The target was replication protein A 14 kDa subunit-like, from Centruroides.

Target sequence: MDGYSNQTTKYRINGTLLPQYQGKNVCLLGYVIQRDPNGMSFKLKASDNQIVVIQMKEPIQDSLEGLVEVQGTVTPRNSVLCDHYIEFPTDMASNFDANLYNEAVQLMARYPNYYITF

Starting minibinder sequence: RRRRRRFVFGFGGGFRVFDLAVIVVVALLARAAASPSGREELREMLERLKAFYREVDESDELDEEEKEEIKSFLERVIRRLEKVL

Here is the predicted structure of the unmutated complex.
Amino acid sequence: MDGYSNQTTKYRINGTLLPQYQGKNVCLLGYVIQRDPNGMSFKLKASDNQIVVIQMKEPIQDSLEGLVEVQGTVTPRNSVLCDHYIEFPTDMASNFDANLYNEAVQLMARYPNYYITF
Amino acid sequence: RRRRRRFVFGFGGGFRVFDLAVIVVVALLARAAASPSGREELREMLERLKAFYREVDESDELDEEEKEEIKSFLERVIRRLEKVL
């Protein structure tokens, strides 16, 4: 994370980490498991199987399902206020290794000073 | 505002930090959709993972238990990526 000198830091987290990141910008990857009919929120199952409420700034206008990465801010209620999201194609979603991804998230939290430049 | 992105072609352009392990996990997800240029990006990521493994192994700041934790994870990621390339 130390390489982001000029930008707002976005922390890649799982559901368990949410309370530690209230007010911060995060990236949360998971599966969509429920959408509110009004399109203003949905539930995401994070890589550690925690259910996280995603709150939208604008109603979702299309179908939303499968593997999704949400970028937004953690609220005081431990939901994420969505700035934007990225949907992954179904073939990518079917091969996703949630356990390996979750291990990566935990290592990044434990070793924040180690990074790889691309 | 909703954004949609095909992940395969974005691996090398948008990530700068310790997201490498996450990128490789997602790259494994994209293998079926890989193109010749996508495969070359995955090979570059593999080489960077191996370099990072060596950097961890040679670190003066990590004890042996910490090195093993990170290296064990990197070994699993490297093996999975090599299997698809």
């Amino acid at each position: 994370m130390d390489g982001y000198s000029n930008q707002t830091t976005k922390y890649r987290i799982n559901g368990t980490l949410l309370p530690q990141y209230q007010g911060k910008n995060v990236c949360l990857l998971g599966y969509v498991i429920q959408r509110d009919p009004n399109g203003m929120s949905f539930k995401l199952k994070a890589s550690d199987n925690q259910i996280v409420v995603i709150q939208m700034k604008e109603p979702i206008q299309d179908s939303l399902e499968g593997l999704v990465e949400v970028q937004g801010t953690v609220t005081p209620r431990n939901s994420v206020l969505c700035d934007h999201y990225i949907e992954f194609p179904t073939d990518m979603a079917s091969n996703f290794d949630a356990n390996l991804y979750n291990e990566a998230v935990q290592l990044m939290a434990r070793y924040p000073n180690y990074y790889i430049t691309f | 505002r909703r954004r949609r992105r095909r992940f395969v072609f974005g691996f090398g352009g948008g990530f700068r930090v310790f997201d490498l392990a996450v990128i490789v996990v997602v790259a494994l997800l994209a293998r079926a959709a890989a193109s010749p240029s996508g495969r070359e990006e995955l090979r570059e990521m593999l080489e960077r993972l191996k370099a990072f493994y060596r950097e961890v192994d040679e670190s003066d700041e990590l004890d042996e238990e910490e090195k093993e934790e990170i290296k064990s994870f990197l070994e699993r990621v490297i093996r999975r990526l090599e299997k698809v390339l």

All structures and binding effects described here were inferred by computation, not observed in experiments.

The first design combined Phe15Ile and Glu66Arg, and the modelled interface was essentially unchanged. On the binder's strand, Phe15 had only grazed target Phe118, whereas Ile15 formed a backbone-to-backbone hydrogen bond with target Ile116. In helix 3, Arg66 lay against target Tyr111 as the glutamate had, suggesting that this contact tolerated either charge. Binder Met45 and Phe52 lost packing on target Phe118 and Tyr114, respectively. The starting sequence remained the baseline.

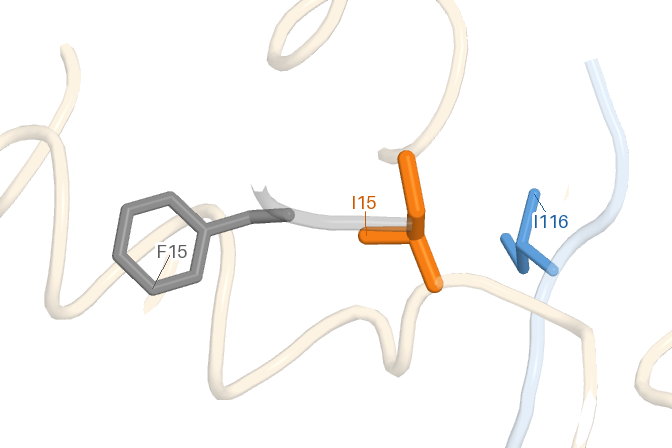
Phe15Ile near target Ile116, with the old binder laid onto the new pose; in close-ups, the old side chain is gray, the new one orange and target residues blue. Dashes in these pictures mark polar contacts in a single prediction; the text goes by what most predictions agree on, which may be fewer bonds.

With Gly13Glu, Val22Ala, Val25Ile and Ser59Asp, the modelled interface improved. In binder helix 1, the smaller Ala22 kept target Tyr101 but no longer reached Ala104, while the longer Ile25 added Tyr101 to its packing on target Leu100. In the loops, binder Asp59 hydrogen-bonded to and packed against target Tyr114, which serine had scarcely touched, and binder Glu13 made only glancing contacts. The pose shifted, and binder Val17 gained a backbone hydrogen bond with Tyr114. Fuller engagement of these tyrosines may explain the gain, although no substitution was isolated. All four were carried into the new baseline.

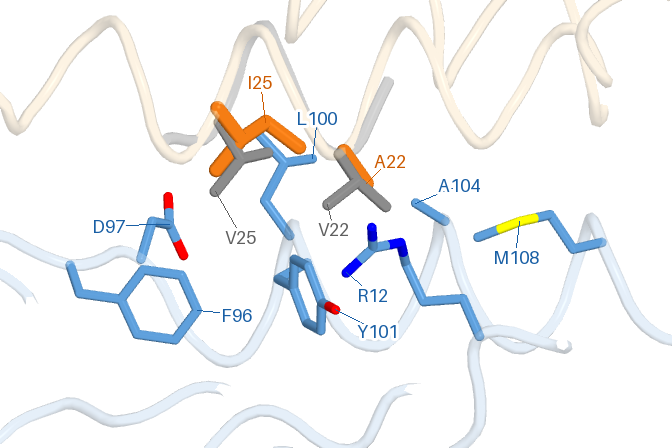
Val25Ile and Val22Ala, with target residues including Phe96, Leu100, Tyr101 and Ala104.

Phe18Gly together with Glu69Arg was computed to be strongly unfavorable. Phe18, in binder helix 1, had packed against target Leu107, Met108 and Tyr111, a surface that glycine had no side chain to cover. In helix 3, Arg69 kept the hydrogen bond to Tyr111 but replaced a salt bridge to target Arg110 with a close approach of like charges. The binder shifted, and either the lost packing or the repulsion could have been responsible. Neither substitution was kept.

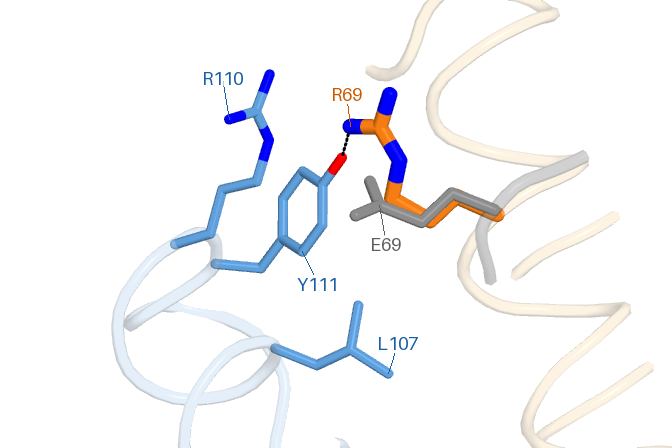
Glu69Arg, with target Leu107, Arg110 and Tyr111.

Ala30Ser alone was computed to be neutral. This binder loop residue rested on target Met92 before and after, so the site appeared to accept a small polar side chain. The pose moved and binder Val17 lost its backbone hydrogen bond to target Tyr114, with no evident net cost. The baseline was retained.

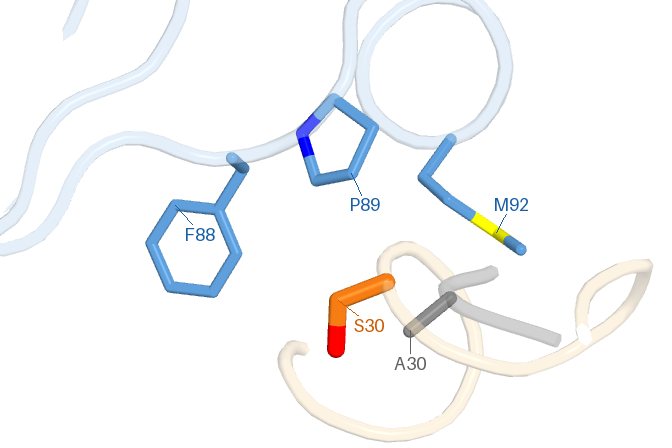
Ala30Ser, with target Phe88, Pro89 and Met92.

The modelled interface deteriorated sharply with Phe73Val. From binder helix 3, the phenyl ring had spanned Leu100, Glu103, Ala104 and Leu107 on a target helix, whereas valine reached only Ala104 and Leu107. The pose shifted, and binder Phe18 also lost its packing on target Leu107 and Tyr111. Hydrophobicity alone therefore seemed insufficient at position 73, where the size and flat shape of the ring probably mattered. Phe73 was retained.

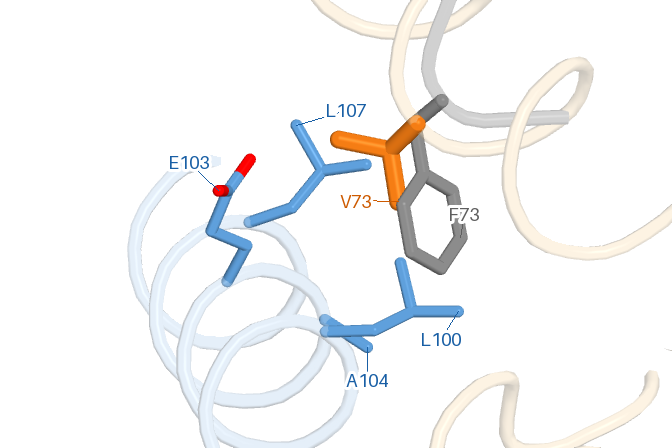
Phe73Val, with target Leu100, Glu103, Ala104 and Leu107.

Glu55Gln, in binder helix 2, left the modelled interface about where it was. The glutamate had brushed target Tyr114, and after a shift in pose the glutamine brushed both Tyr114 and Ile116. With no salt bridge at stake, removing the charge apparently mattered little. The substitution was not adopted.

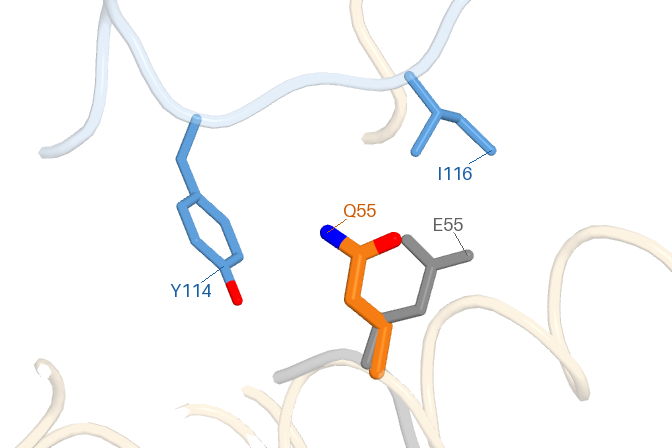
Glu55Gln, with target Tyr114 and Ile116.

The next design carried Glu13Val, Asp19Phe, Asp59Gln and Glu69Asp, and it was computed to be highly unfavorable. No reliable pose emerged, so new contacts could not be assigned. In the baseline, binder Asp19 and Glu69 had formed salt bridges with target Arg12 and Arg110, respectively, and binder Asp59 had hydrogen-bonded to target Tyr114. Altering these acidic groups together may have removed too much polar support, but their effects could not be separated. The baseline stood.

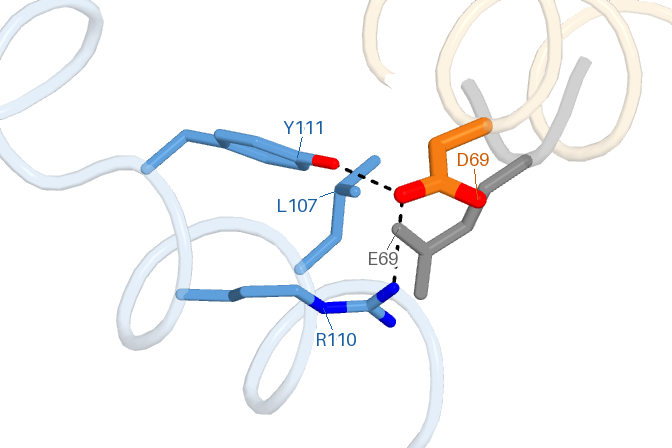
Glu69Asp, with target Leu107, Arg110 and Tyr111.

Under the single substitution Phe18Met, the modelled interface deteriorated. Methionine held no stable contact with the target, where the ring had covered Leu107, Met108 and Tyr111. The binder moved, and its neighboring Val17 lost both the backbone bond to target Tyr114 and packing on Ile116. A flexible chain, although nonpolar, seemed a poor replacement for a broad, rigid ring, and Phe18 was kept.

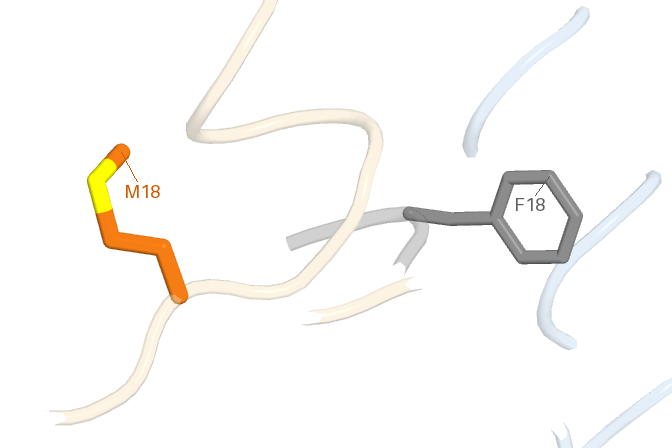
Phe18Met, with the old binder laid onto the new pose and no target residue close enough to be drawn.

Pairing Arg4Phe with Asp19Glu was computed to be favorable. Near the binder's N-terminus, Arg4 had lightly touched target Tyr114, and Phe4 made no lasting contact. In helix 1, Glu19 kept the packing on target Met108 but lost the salt bridge to target Arg12. Binder Arg16, Arg48 and Leu62 gained packing on target Met108, Ile116 and Tyr111, respectively, while binder Phe52 and Val56 lost some. The substituted residues' own contacts did not explain the gain, although the Arg12 bridge was evidently dispensable. This design became the baseline.

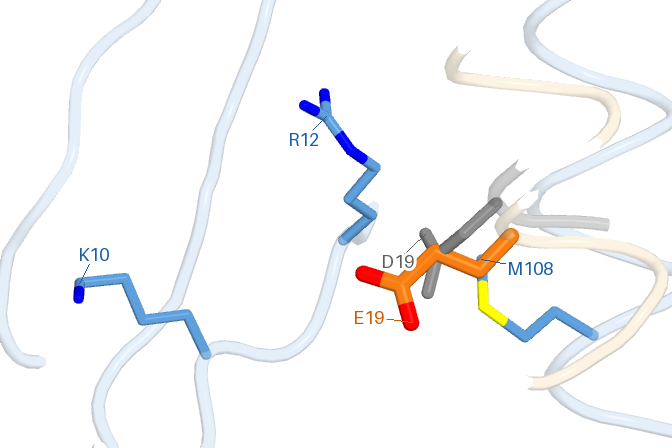
Asp19Glu, with target Lys10, Arg12 and Met108.

Arg48Glu with Phe73Arg caused a severe deterioration of the modelled interface, and the binder could not be placed with confidence. Arg48, in binder helix 2, had packed on target Ile116 and Phe118, and glutamate offered a shorter chain of opposite charge. Arginine at binder position 73 would have brought a charge onto the largely nonpolar patch of target Leu100, Ala104 and Leu107. That reading agreed with the cost of losing the ring in Phe73Val, although position 48 may have contributed. Both substitutions were discarded.

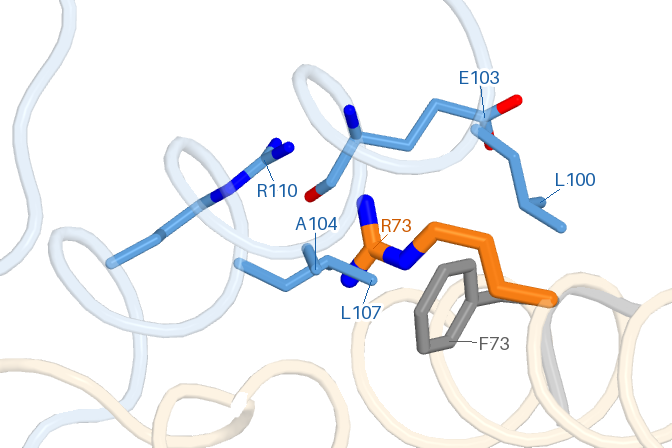
Phe73Arg laid onto the earlier design's pose, with target Leu100, Glu103, Ala104, Leu107 and Arg110.

The modelled interface improved with Leu20Tyr, in binder helix 1. Leucine had packed on target Ile116, yet tyrosine made no persistent target contact. Instead, binder Arg16 gained a hydrogen bond to the backbone of target Pro112, binder Phe18 reached target Tyr114, and binder Ala51 met target Phe118, while some other packing was lost. The benefit was thus probably indirect, perhaps arising from how the larger ring settled the binder's helices. Tyr20 entered the baseline.

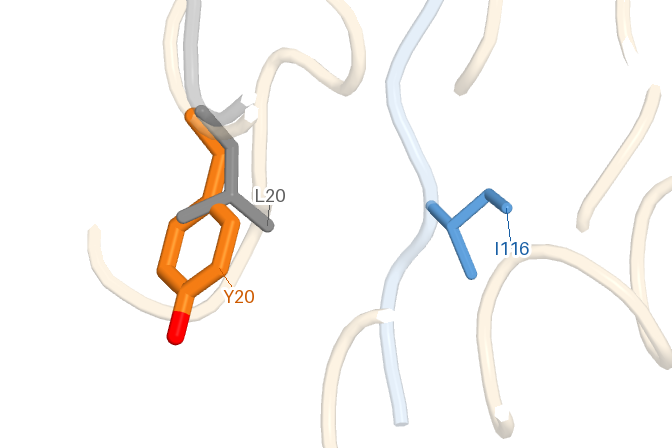
Leu20Tyr, with target Ile116.

A design bearing Phe18Lys and Phe73Met was computed to be very unfavorable, and it yielded no dependable pose. The two binder rings had met at target Leu107 and together covered a stretch from Leu100 to Tyr114. Lysine introduced a charge and methionine a narrower, flexible chain, so neither was likely to reproduce that coverage. The baseline kept both phenylalanines.

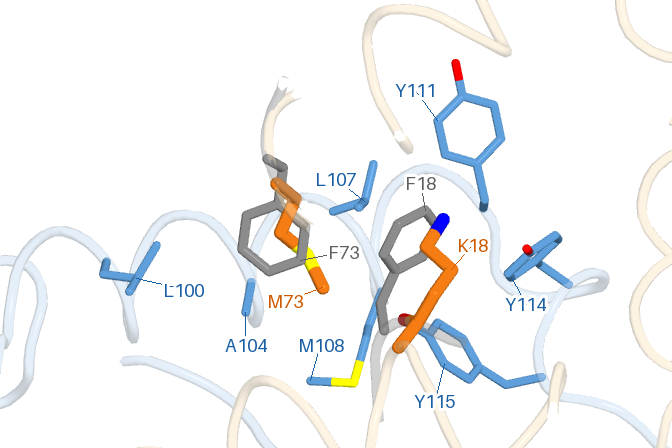
Phe18Lys and Phe73Met, with target residues including Leu100, Leu107, Met108 and Tyr111.

When Phe18Leu, Glu19Leu, Leu29Ile and Glu69Lys were combined, the modelled interface deteriorated greatly. The binder's position was too uncertain for contacts to be read. Besides removing the ring at binder position 18 and altering the residue against target Met108, the design changed the branching of binder Leu29, which had nestled among target Leu67, Phe88, Met92 and Phe96. It also replaced the acidic partner of target Arg110 with a positive charge. Any of these could have contributed, and none was carried forward.

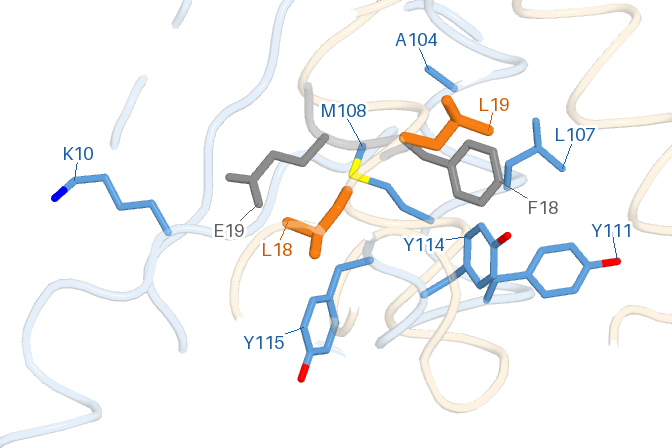
Phe18Leu and Glu19Leu laid onto the earlier design's pose, with target residues including Lys10, Leu107, Met108 and Tyr111.

The combination of Phe15Leu, Phe18Leu, Arg48His and Glu69Asp proved unfavorable in the computation. Binder Leu15 preserved the backbone bond to target Ile116 and the packing on Phe118. Binder Leu18 retained target Leu107, Met108 and Tyr111 but fell short of Tyr114, and binder Asp69 kept the bridge to target Arg110 while losing Leu107. Binder His48 no longer held target Phe118, which also lost binder Ala51 and Glu55. Thinner packing at several sites plausibly accounted for the decline, and the baseline was unchanged.

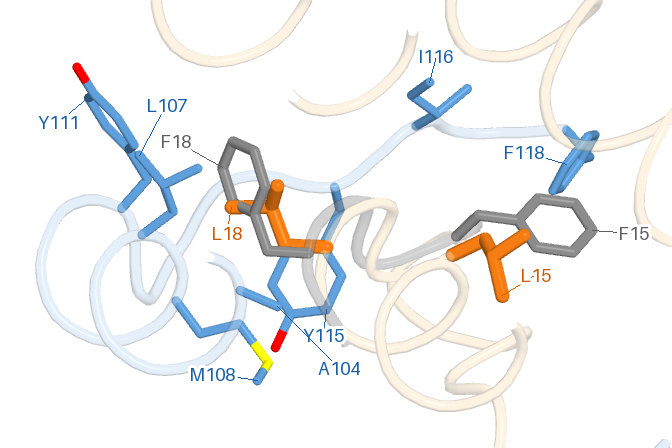
Phe18Leu and Phe15Leu, with target residues including Leu107, Met108, Tyr111, Ile116 and Phe118.

Arg5Leu, Arg6Asp, Val17Ile and Ala51Glu together made the modelled interface deteriorate markedly. The two binder arginines had only skimmed target Tyr115, and their replacements made no steady contact. Binder Ile17 packed on target Tyr114 and Ile116 as valine had, but Glu51, in binder helix 2, lost the alanine's contact with target Phe118. The pose shifted, and binder Arg16 lost its bond to target Pro112. A larger, charged residue beside Phe118 was one possible cause, though it was not tested alone. The design was set aside.

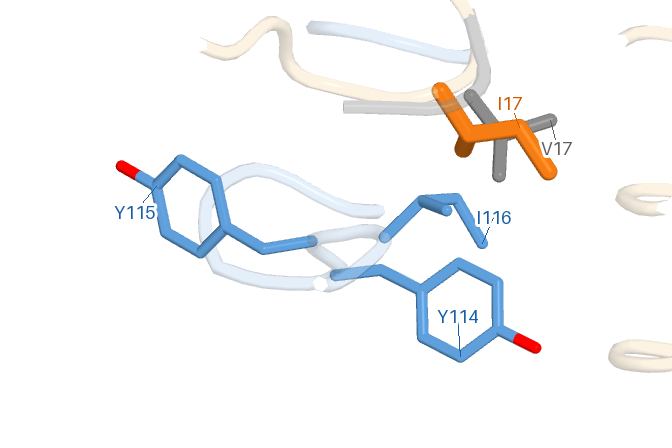
Val17Ile, with target Tyr114, Tyr115 and Ile116.

Val17Met on its own was computed to be unfavorable. Methionine, at the start of binder helix 1, still packed on target Tyr114 and Ile116 and even added a backbone hydrogen bond to Tyr114. However, binder Arg16 lost its bond to target Pro112, and binder Ala51 and Glu55 came away from target Phe118. The same losses had accompanied Ile17, suggesting that a residue larger than valine disturbed the fit of the target's C-terminal segment. Val17 stayed.

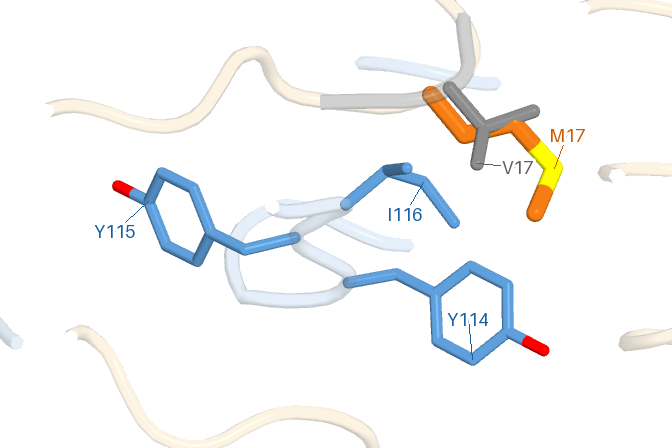
Val17Met, with target Tyr114, Tyr115 and Ile116.

Introducing Phe15Tyr with Ala30Ser improved the modelled interface. Binder Tyr15 kept the backbone bond to target Ile116 and the packing on Phe118, and binder Ser30 touched target Met92 as lightly as alanine had. The adjacent binder Arg31 gained a salt bridge with target Asp91, which may have helped, while the bond from binder Arg16 to target Pro112 was lost. Ala30Ser had been neutral on an earlier baseline, but Phe15Tyr was not tested alone, so the gain belonged to the pair. Both joined the baseline.

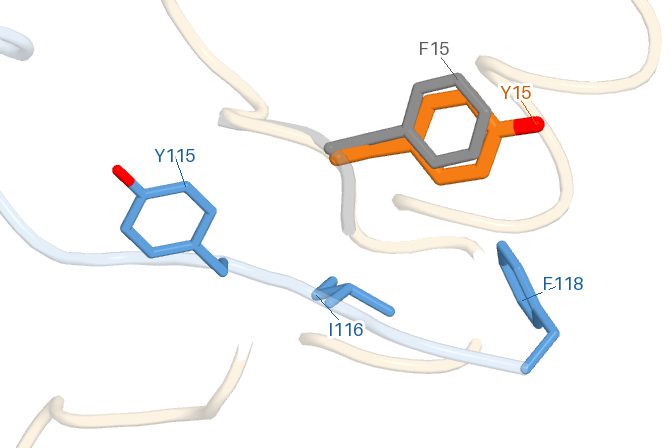
Phe15Tyr, with target Tyr115, Ile116 and Phe118.

With Arg6His, Asp59Gln, Arg76Tyr and Arg80Phe, the modelled interface deteriorated severely, leaving no trustworthy pose. In binder helix 3, Arg76 and Arg80 had formed salt bridges with target Glu103 and Asp97, respectively, which uncharged rings could not replace. Binder Asp59 had hydrogen-bonded to target Tyr114, whereas binder Arg6 had held no stable contact. Loss of charge complementarity was a likely but unisolated cause, and the baseline was retained.

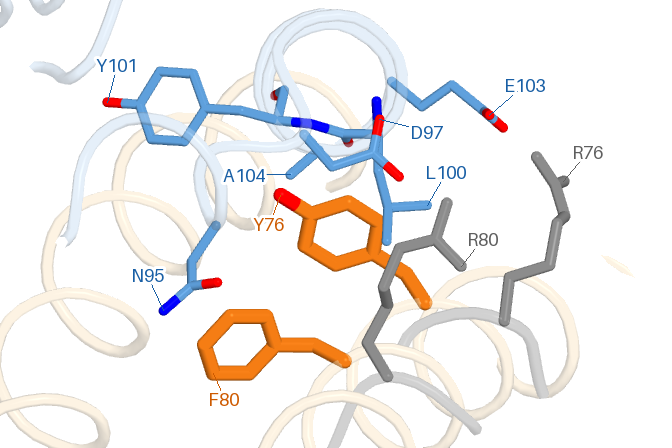
Arg80Phe and Arg76Tyr laid onto the earlier design's pose, with target residues including Asp97, Leu100 and Glu103.

The best design overall carried Arg4Phe, Gly13Glu, Phe15Tyr, Asp19Glu, Leu20Tyr, Val22Ala, Val25Ile, Ala30Ser and Ser59Asp. Its interface was predicted with confidence and was computed to be far more favorable than that of the starting design.

Final sequence: RRRFRRFVFGFGEGYRVFEYAAIVIVALLSRAAASPSGREELREMLERLKAFYREVDEDDELDEEEKEEIKSFLERVIRRLEKVL

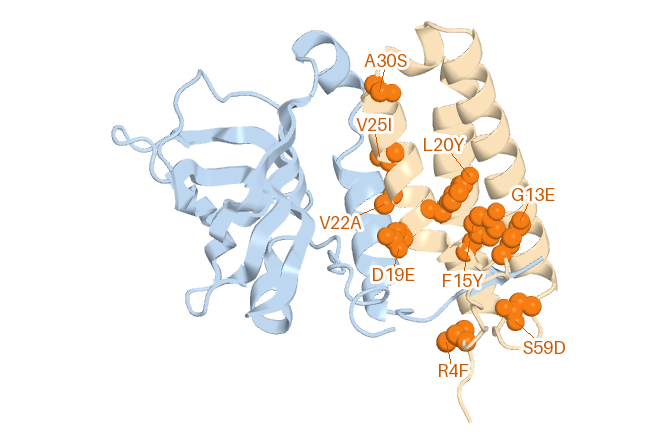
The whole final complex, with the target pale blue, the binder pale orange and side chains that differ from the start shown as orange spheres.

The predictions favored, most clearly, phenylalanine at binder positions 18 and 73, covering the target surface from Leu100 to Tyr114. Binder Ala22, Ile25, Val26 and Leu29 extended this nonpolar contact across target Tyr101, Phe96 and Phe88. Along the target's C-terminal segment, the preferred arrangement had a compact valine at binder position 17 and an aromatic residue at 15, backbone-bonded to Ile116 and packed on Phe118. Binder Arg48, Ala51 and Phe52 also lay against Phe118, and Tyr20 appeared to help indirectly.

Around this core, the favored designs paired binder Asp59 with target Tyr114, binder Glu69 with target Arg110, and binder Arg31, Arg76 and Arg80 with target Asp91, Glu103 and Asp97, respectively, although none of these pairings was tested in isolation. The predictions argued against smaller, flexible or charged replacements for the two central rings and against enlarging Val17. More tentatively, they disfavored a positive charge facing target Arg110, acidic residues at binder positions 48 and 51, and removal of the arginines facing the target's acidic side chains.